Mutating a nanobody against a bacterial DUF2203 domain-containing protein

Our target is a bacterial DUF2203 domain-containing protein, with this sequence: MVIVVRDECRKVERVALDALNTAIAAKDSAYNERNQLIAFLARVLAGSGYTVGLGQHDPEDKEWEDDWRNIVYMELPSGQVSWHIHDSELDQFAWLPTYEKPWDGHDTPEKYRRLAKAGI

Our starting nanobody, numbered sequentially along its chain, is: QVQLVESGGGLVQAGGSLRLSCAASGRTLSDHSTGWFRQAPGKEREFVAVVIWSSGKTDYAHSVKGRFTISRDNAKNTVYLQMNSLKPEDTAVYYCAVLVIDSDDGLKLYWGQGTQVTVSS

Structure prediction before any mutation:
Amino acid sequence: MVIVVRDECRKVERVALDALNTAIAAKDSAYNERNQLIAFLARVLAGSGYTVGLGQHDPEDKEWEDDWRNIVYMELPSGQVSWHIHDSELDQFAWLPTYEKPWDGHDTPEKYRRLAKAGI
Amino acid sequence: QVQLVESGGGLVQAGGSLRLSCAASGRTLSDHSTGWFRQAPGKEREFVAVVIWSSGKTDYAHSVKGRFTISRDNAKNTVYLQMNSLKPEDTAVYYCAVLVIDSDDGLKLYWGQGTQVTVSS
């Protein structure tokens, strides 16, 4: 009885671990594609004459993880757009000048509305 | 809703040249910023070059600047990457990418299936 129950628990643990590892790999892949998109967009916007820069969140602000404090800012006529960038992805953005403006409170749907209005 | 087909990859000796092509269907490339990315074994896909829709200006990753040239032929709906002075470090799968902005779907990159470039020393 106990051995059979432990074997079923071990199977459930392995299935859960495999699902977690699959989700971690999918999350990593999604972040890589997101960062490629943001890096490409930064190139397009900077080449179109818009201000694009790299800043950091205040390290005293504990709402953000230490390795996510980097922010790519883009200034459009329709408003600011920005994304947090993980420390491990900073090399794709090393060409950007330093830029520090406060986030203006826009949410993700507003971000895409602003991008669509930019005509890029 | 856009299909991208890369071609022109292959094996080349260091110092050699290759020209990659990306033919598009479903959308007119002259209406969208288009570029190239590459992915070496065990590495993340990285930016290589872009041609900007509105201005026609080009930009490049630092590692390829002066050696690679992106261009487009609007009549053929095709973008090219001319790669000169190739180095073993340029070995990768090269991907064409088109940036599309849709107010409903937001921001998307569309990718081709890639073409292998191998630079032997």
């Amino acid at each position: 009885m106990v051995i059979v129950v432990r074997d079923e628990c071990r199977k459930v643990e392995r299935v859960a671990l495999d699902a977690l590892n699959t989700a971690i790999a999918a999350k990593d892949s999604a972040y890589n594609e997101r960062n490629q998109l943001i890096a490409f967009l930064a190139r397009v916007l900077a080449g179109s004459g818009y201000t694009v820069g790299l800043g950091q969140h205040d390290p005293e602000d504990k709402e953000w993880e230490d390795d996510w404090r980097n922010i790519v800012y883009m200034e459009l006529p329709s408003g600011q757009v920005s994304w947090h960038i993980h420390d491990s992805e900073l090399d794709q953005f090393a060409w950007l000048p330093t830029y520090e403006k406060p986030w203006d409170g826009h949410d993700t749907p507003e971000k895409y509305r602003r991008l669509a209005k930019a005509g890029i | 809703q856009v299909q991208l087909v890369e071609s022109g990859g292959g094996l080349v000796q260091a110092g050699g040249s290759l020209r990659l092509s990306c033919a598009a269907s479903g959308r007119t490339l002259s209406d969208h910023s288009t570029g190239w990315f590459r992915q070496a074994p065990g590495k993340e896909r990285e930016f290589v070059a872009v041609v900007i829709w509105s201005s026609g200006k080009t930009d490049y990753a630092h590692s390829v600047k002066g050696r690679f040239t992106i261009s487009r032929d609007n009549a053929k709906n095709t973008v090219y990457l001319q790669m000169n002075s190739l180095k073993p470090e340029d070995t990768a799968v090269y991907y064409c990418a088109v940036l599309v902005i849709d107010s409903d779907d937001g921001l998307k990159l569309y990718w081709g299936q890639g073409t292998q470039v191998t630079v032997s020393s």

All the structures and binding effects here are computed estimates, and it would take experiments to confirm them.

We begin by mutating the nanobody's Leu107 to Glu, in CDR3, and predicted affinity is lower. The leucine rests against the target's Leu37, Leu41 and Tyr112, a largely hydrophobic patch. With glutamate, the complex cannot be modelled reliably, so we have no new contacts to inspect. The likely problem is the cost of stripping water from a charged group in such oily surroundings. The starting design remains our template, the best design so far and the one on which we make the next mutation.

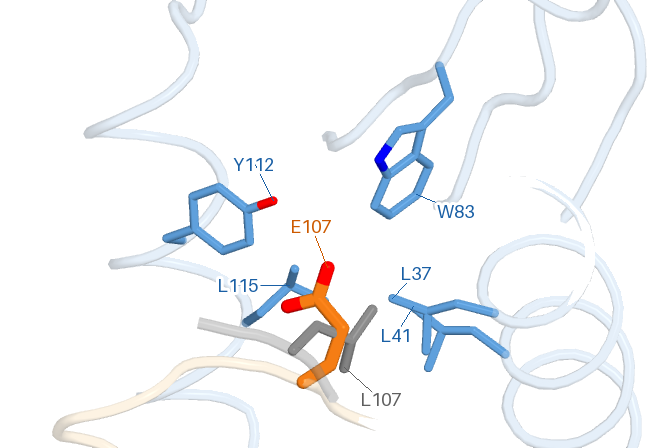
Leu107 to Glu near the target's Leu37, Leu41 and Tyr112, with the old side chain in gray, the new one in orange and target residues in blue. The close-ups each come from a single predicted structure, whose polar contacts are dashed; the description keeps to bonds found in a majority of the models.

In CDR1, Ser33 to Val is predicted to be deleterious. The serine lies against the target's Val44, and you might expect two valines to get along. Yet the variant has no dependable binding geometry. Valine is bulkier, branches close to the backbone and lacks a hydroxyl, and any of those differences could matter. We keep the serine.

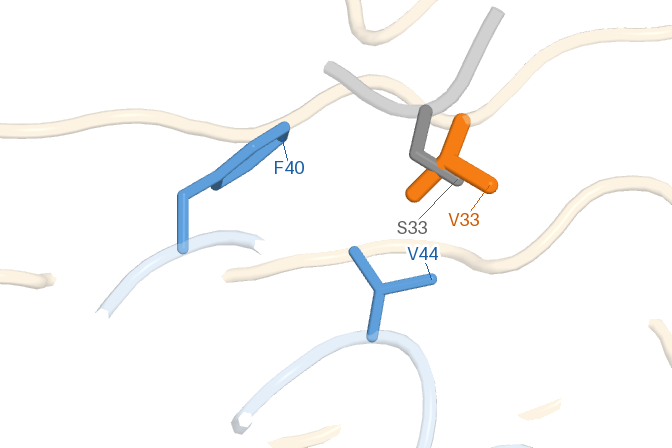
Ser33 to Val, with the target's Phe40 and Val44.

The next step takes Trp53 to Ser, in CDR2, and predicted affinity is higher. For all its size, the tryptophan only grazes Gly119 and Ile120 at the end of the target chain. Serine makes a hydrogen bond to the backbone of Ile120. Elsewhere, the nanobody's Phe37 loses contact with the target's Gln36, and its Leu99 with the target's Leu41. Shedding a poorly used ring and gaining a polar contact may outweigh those losses. Ser53 goes into the template.

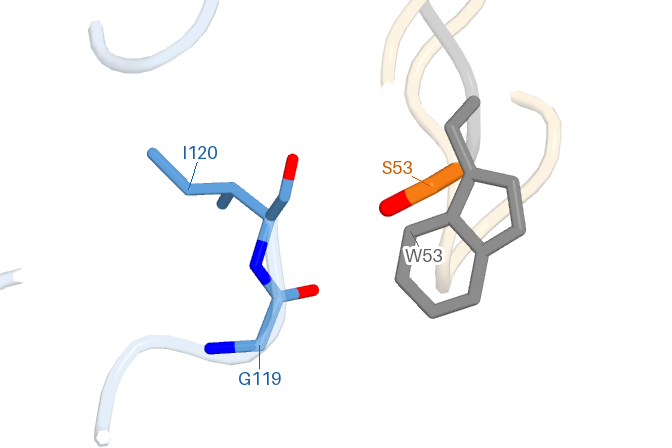
Trp53 to Ser, with the target's Gly119 and Ile120.

With Ser33 to Lys, predicted affinity is much lower. Where serine sits against the target's Val44, we now have a long, charged side chain, and the model cannot settle on how the proteins meet. Crowding and the burial of a charge are both plausible causes.

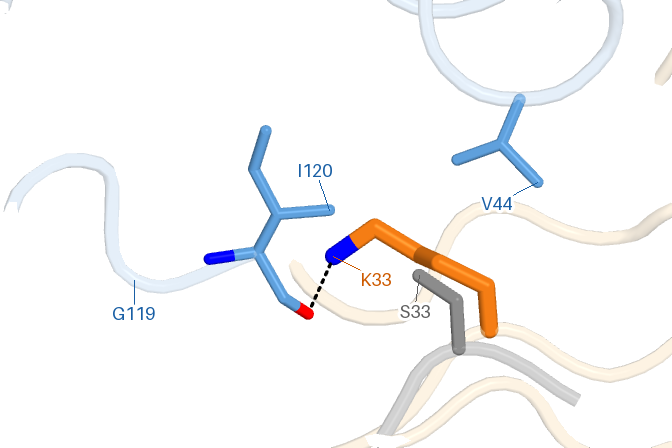
Ser33 to Lys, with the target's Val44, Gly119 and Ile120.

Over in CDR3, Ser103 to Thr is predicted to be neutral. Both side chains just brush the target's Ala116. Threonine keeps the hydroxyl and adds a methyl group, which apparently finds little to do at this edge of the interface. The template stays as it is.

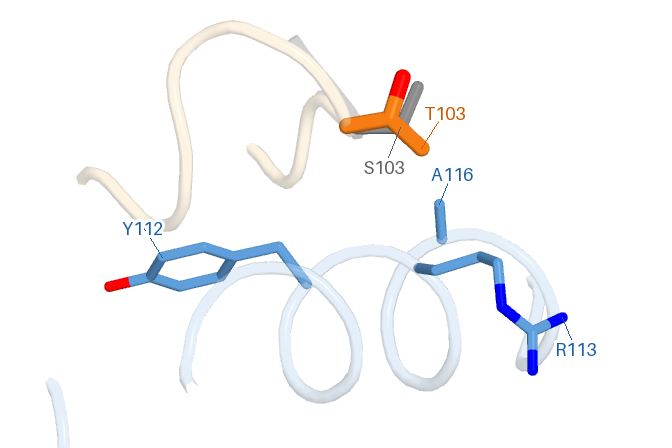
Ser103 to Thr, with the target's Tyr112, Arg113 and Ala116.

Changing Ser55 to Gly, in CDR2, leaves predicted affinity about the same. Neither residue makes a lasting contact with the target, so removing the side chain takes nothing obvious from the interface. We stay with serine.

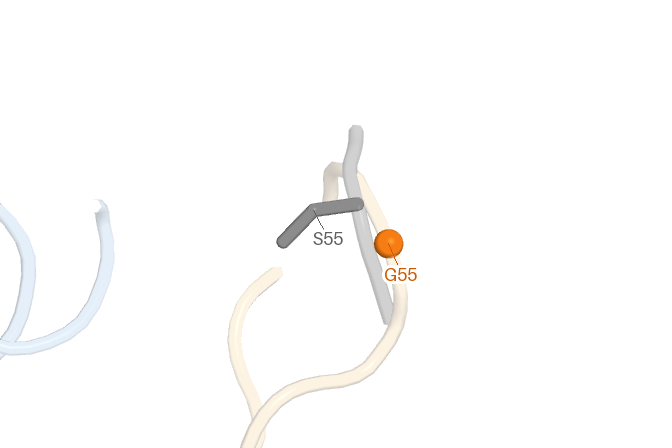
Ser55 to Gly, with no target residue close enough to be drawn.

Next door, Ser54 to Asn is predicted to be neutral. The serine has no consistent partner, while the longer asparagine reaches just far enough to skim the target's Ser48, Gly119 and Ile120. Such light contact seems to add little, and the template is unchanged.

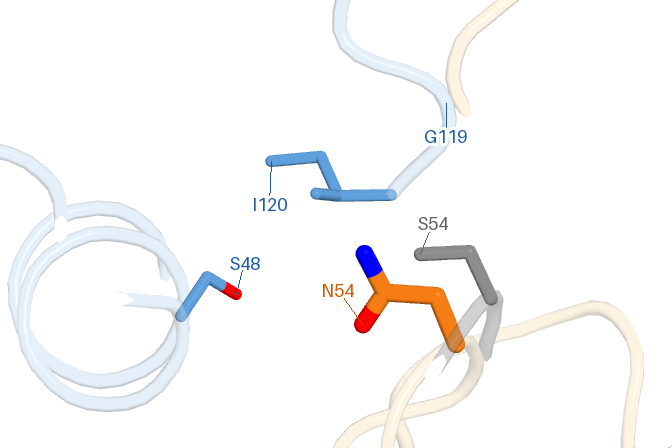
Ser54 to Asn, with the target's Ser48, Gly119 and Ile120.

Now we take Ser33 to Arg, which is predicted to be strongly deleterious. The serine's contact with the target's Val44 gives way to a complex too uncertain to interpret. Arginine, like lysine, is long and positive. But uncharged valine is also unfavorable here, so lack of room is a more general explanation than charge.

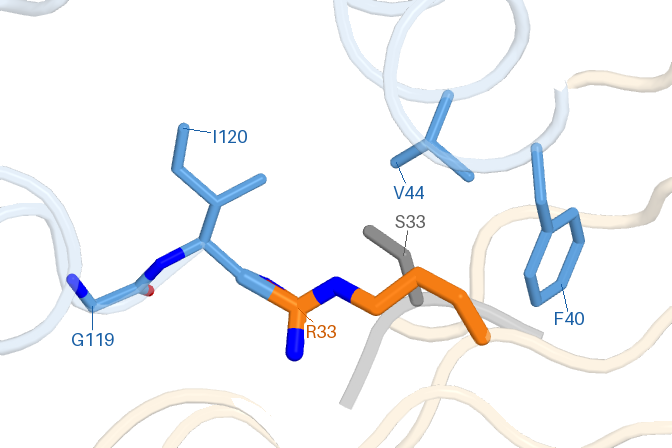
Ser33 to Arg, with the target's Phe40, Val44, Gly119 and Ile120.

For Gly35 to Asp, in CDR1, predicted affinity is far lower. Glycine lightly touches the target's Phe40, an aromatic ring that the nanobody surrounds with Phe37, Phe47, Val50, Leu99 and Leu109. The variant yields no trustworthy arrangement. Glycine probably leaves space for that ring, whereas aspartate would push both bulk and charge into a hydrophobic cluster. This one mutation cannot separate the two effects.

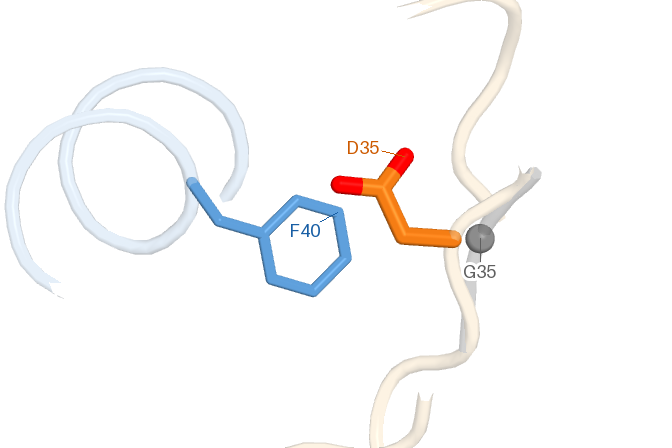
Gly35 to Asp, with the variant laid onto the earlier design's pose beside the target's Phe40.

Returning to CDR3, we change Leu107 to Pro, and predicted affinity is much higher. In the current template, leucine contacts the target's Leu37 and Leu41. Proline holds on to both and also engages Tyr112 and Leu115, while the nanobody's Phe37 regains its contact with the target's Gln36. The compact, nonpolar ring seems to fit this patch well, in keeping with the poor showing of glutamate. Proline also restricts the backbone, which may help hold the loop in a suitable shape. Pro107 joins Ser53 in the template.

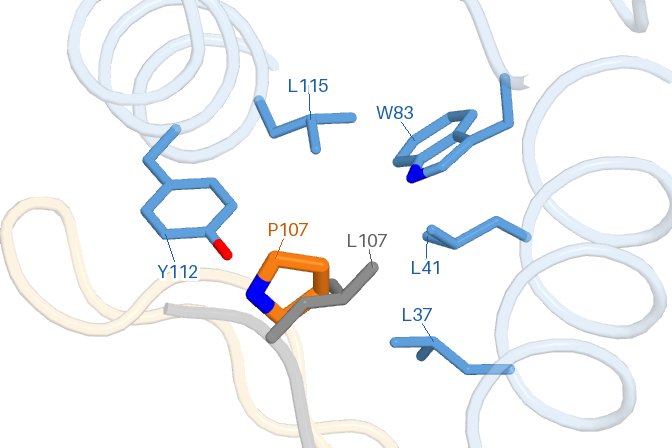
Leu107 to Pro, with the target's Leu37, Leu41, Tyr112 and Leu115.

One residue earlier, Gly106 to Leu is predicted to be deleterious. Glycine only just reaches the target's Tyr112, and leucine makes fuller contact with it, so the contacts do not explain the result. Perhaps the loop needs a backbone conformation, just before the proline, that glycine adopts more easily. We keep glycine.

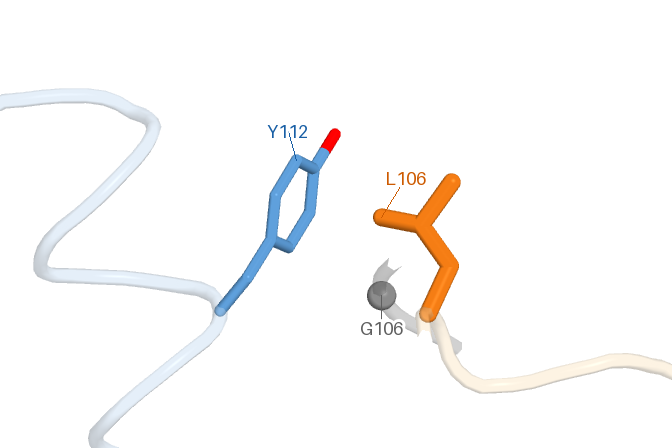
Gly106 to Leu, with the target's Tyr112.

When we mutate Ser33 to Ile, predicted affinity is far lower. This time we can see the contacts. Isoleucine keeps the target's Val44 and adds Phe40 and Ile120. But the nanobody's Phe37 parts from the target's Gln36, and its Ile52 from the target's Gly47. A like-charge pairing between the nanobody's Glu44 and the target's Glu89 also disappears, evidently without making up for the damage. Changes so widely spread suggest that extra bulk shifts the whole nanobody, which would fit the results for valine, lysine and arginine too.

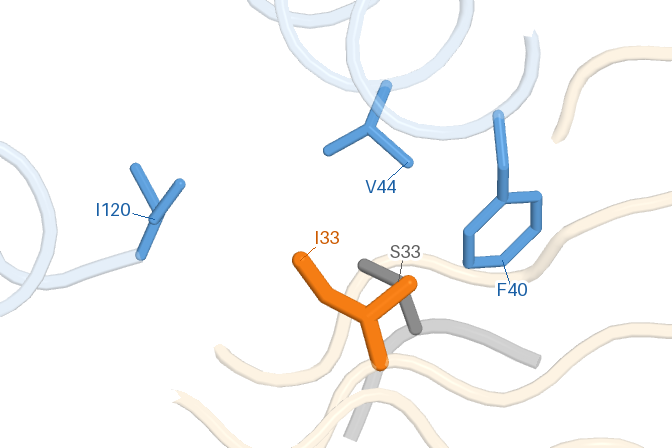
Ser33 to Ile, with the target's Phe40, Val44 and Ile120.

In CDR3, Leu99 to Phe gives a lower predicted affinity. Leucine lies against the target's Phe40 and Leu41. Phenylalanine extends that to Leu37 and Ile120, and the nanobody's Ser33 picks up Phe40. Look at the neighbors, though: the nanobody's Ile101 loses the target's Ile120, and Pro107 loses the target's Leu41. The larger ring appears to gain its contacts at their expense, so leucine stays.

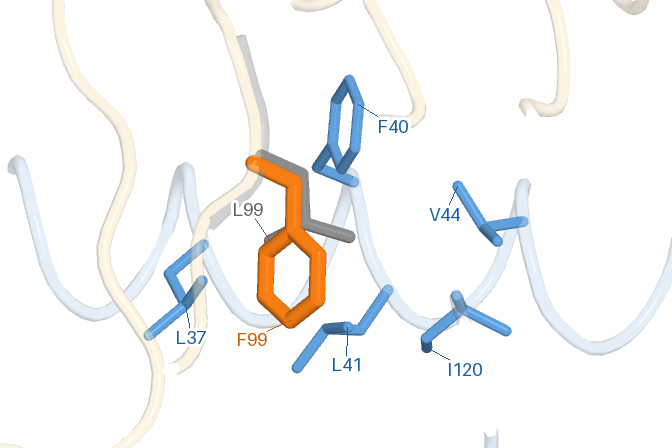
Leu99 to Phe, with the target's Leu37, Phe40, Leu41 and Ile120.

The mutation Ser103 to Arg is predicted to be neutral. Serine here skims the target's Tyr112, Arg113 and Ala116. Arginine lies more fully against Arg113 and Ala116, but it brings two positive charges close together, and the nanobody's Phe37 loses the target's Gln36. The gains and costs may roughly cancel. Together with threonine, this suggests a tolerant position, and we leave it as serine.

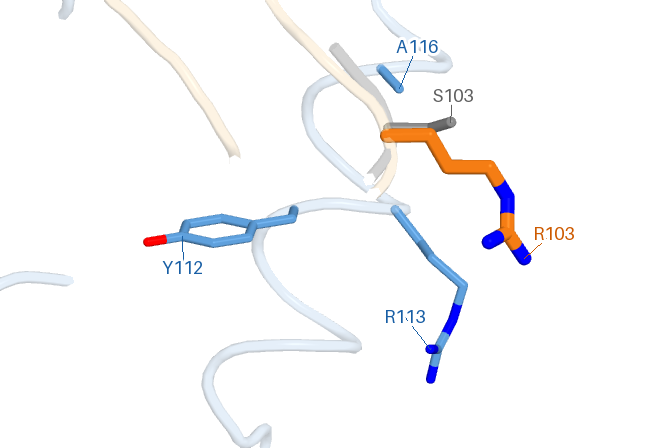
Ser103 to Arg, with the target's Tyr112, Arg113 and Ala116.

We come back to Ser54 to Asn, now on the template containing Pro107, and it is predicted to be beneficial. Serine brushes the target's Ser48, whereas asparagine brushes Gly119. That small exchange does not account for the gain. Since the same mutation is neutral on the earlier template, its effect may depend on how the rest of the nanobody sits, or may partly reflect variation between predictions. Asn54 enters the template.

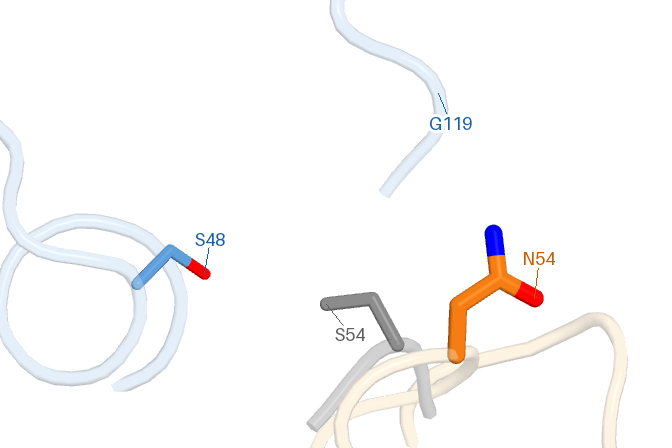
Ser54 to Asn, with the target's Ser48 and Gly119.

With Ser53 to Met, predicted affinity is essentially unchanged. In this template, serine only grazes the target's Gly119 and Ile120, and its earlier hydrogen bond is not seen. Methionine makes closer contact with both. So this position apparently needs neither a hydroxyl nor a tiny side chain, and the earlier gain may owe more to removing the broad, rigid tryptophan ring. We retain serine.

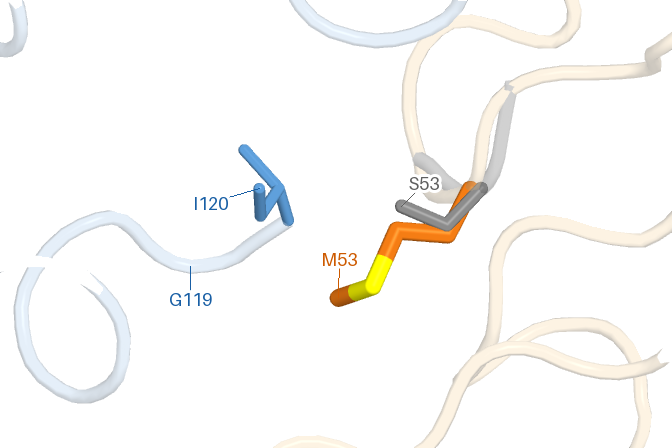
Ser53 to Met, with the target's Gly119 and Ile120.

Pro107 to Ser is predicted to be strongly deleterious. Proline contacts the target's Leu37, Leu41, Tyr112 and Leu115, and serine retains only Leu37. The nanobody's Phe37 also loses the target's Gln36. Being small is evidently not enough. Across glutamate, serine, leucine and proline, the pattern suggests that this site prefers nonpolar surface, and that proline adds a better shape or a stiffer loop. Proline stays.

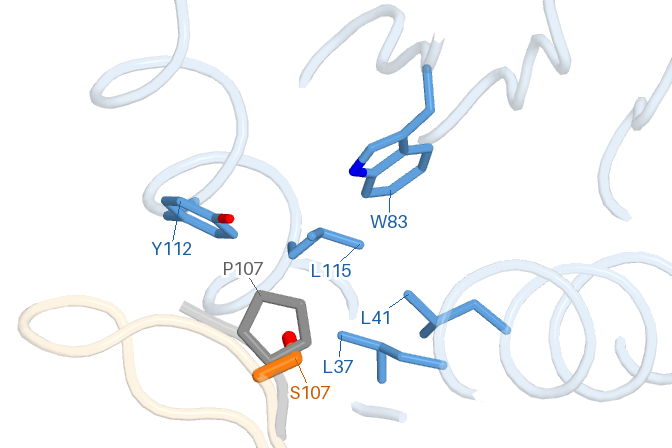
Pro107 to Ser, with the target's Leu37, Leu41, Tyr112 and Leu115.

That brings us to the best design overall, which carries Trp53 to Ser, Ser54 to Asn and Leu107 to Pro. Its predicted affinity is much higher than that of the starting nanobody, and its interface is modelled with confidence.

Here is its sequence: QVQLVESGGGLVQAGGSLRLSCAASGRTLSDHSTGWFRQAPGKEREFVAVVISNSGKTDYAHSVKGRFTISRDNAKNTVYLQMNSLKPEDTAVYYCAVLVIDSDDGPKLYWGQGTQVTVSS

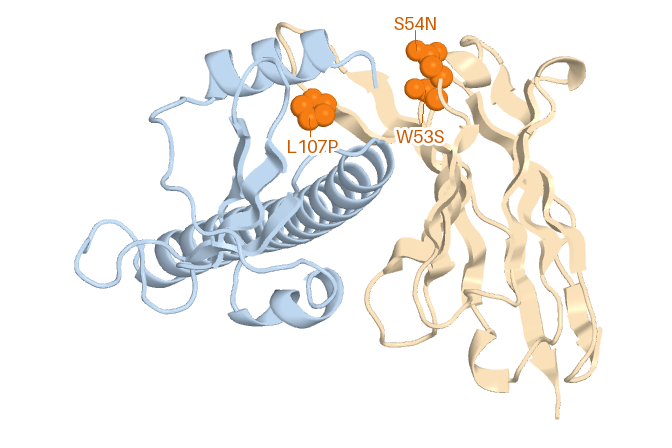
The whole final complex, with the target in pale blue, the nanobody in pale orange and the side chains that differ from the start as orange spheres.

So what does this target want from a binder? The predictions favor closely fitted nonpolar side chains over its helical surface. The target's Phe40 is central, met by the nanobody's Phe37, Phe47, Val50, Leu99 and Leu109. Pro107 covers the target's Leu37, Leu41, Tyr112 and Leu115, while Ile101 meets Leu115, Ala116 and Ile120, and Ile52 meets Val44 and Gly47. On the polar side, the target's Arg43 forms a salt bridge with the nanobody's Asp59 and a backbone hydrogen bond with Tyr60, and the target's Gln36 lies against framework residues including Arg45 and Trp111. Of all these nanobody positions, only 99 and 107 are tested by mutation, and the preferred residues there are leucine and proline.

The predictions also favor keeping certain nanobody residues small: glycine at 35 and 106, and serine at 33, which in the final model touches the target's Val44 and hydrogen bonds to the backbone of Ile120. At the edge there is more freedom, with serine or methionine preferred to tryptophan at 53, asparagine helping at 54 in the later template, and little response at 55 or 103. What they discourage is charge at 35, a polar or charged side chain at 107, and added bulk at 33, 99 or 106, even when that bulk makes new contacts of its own.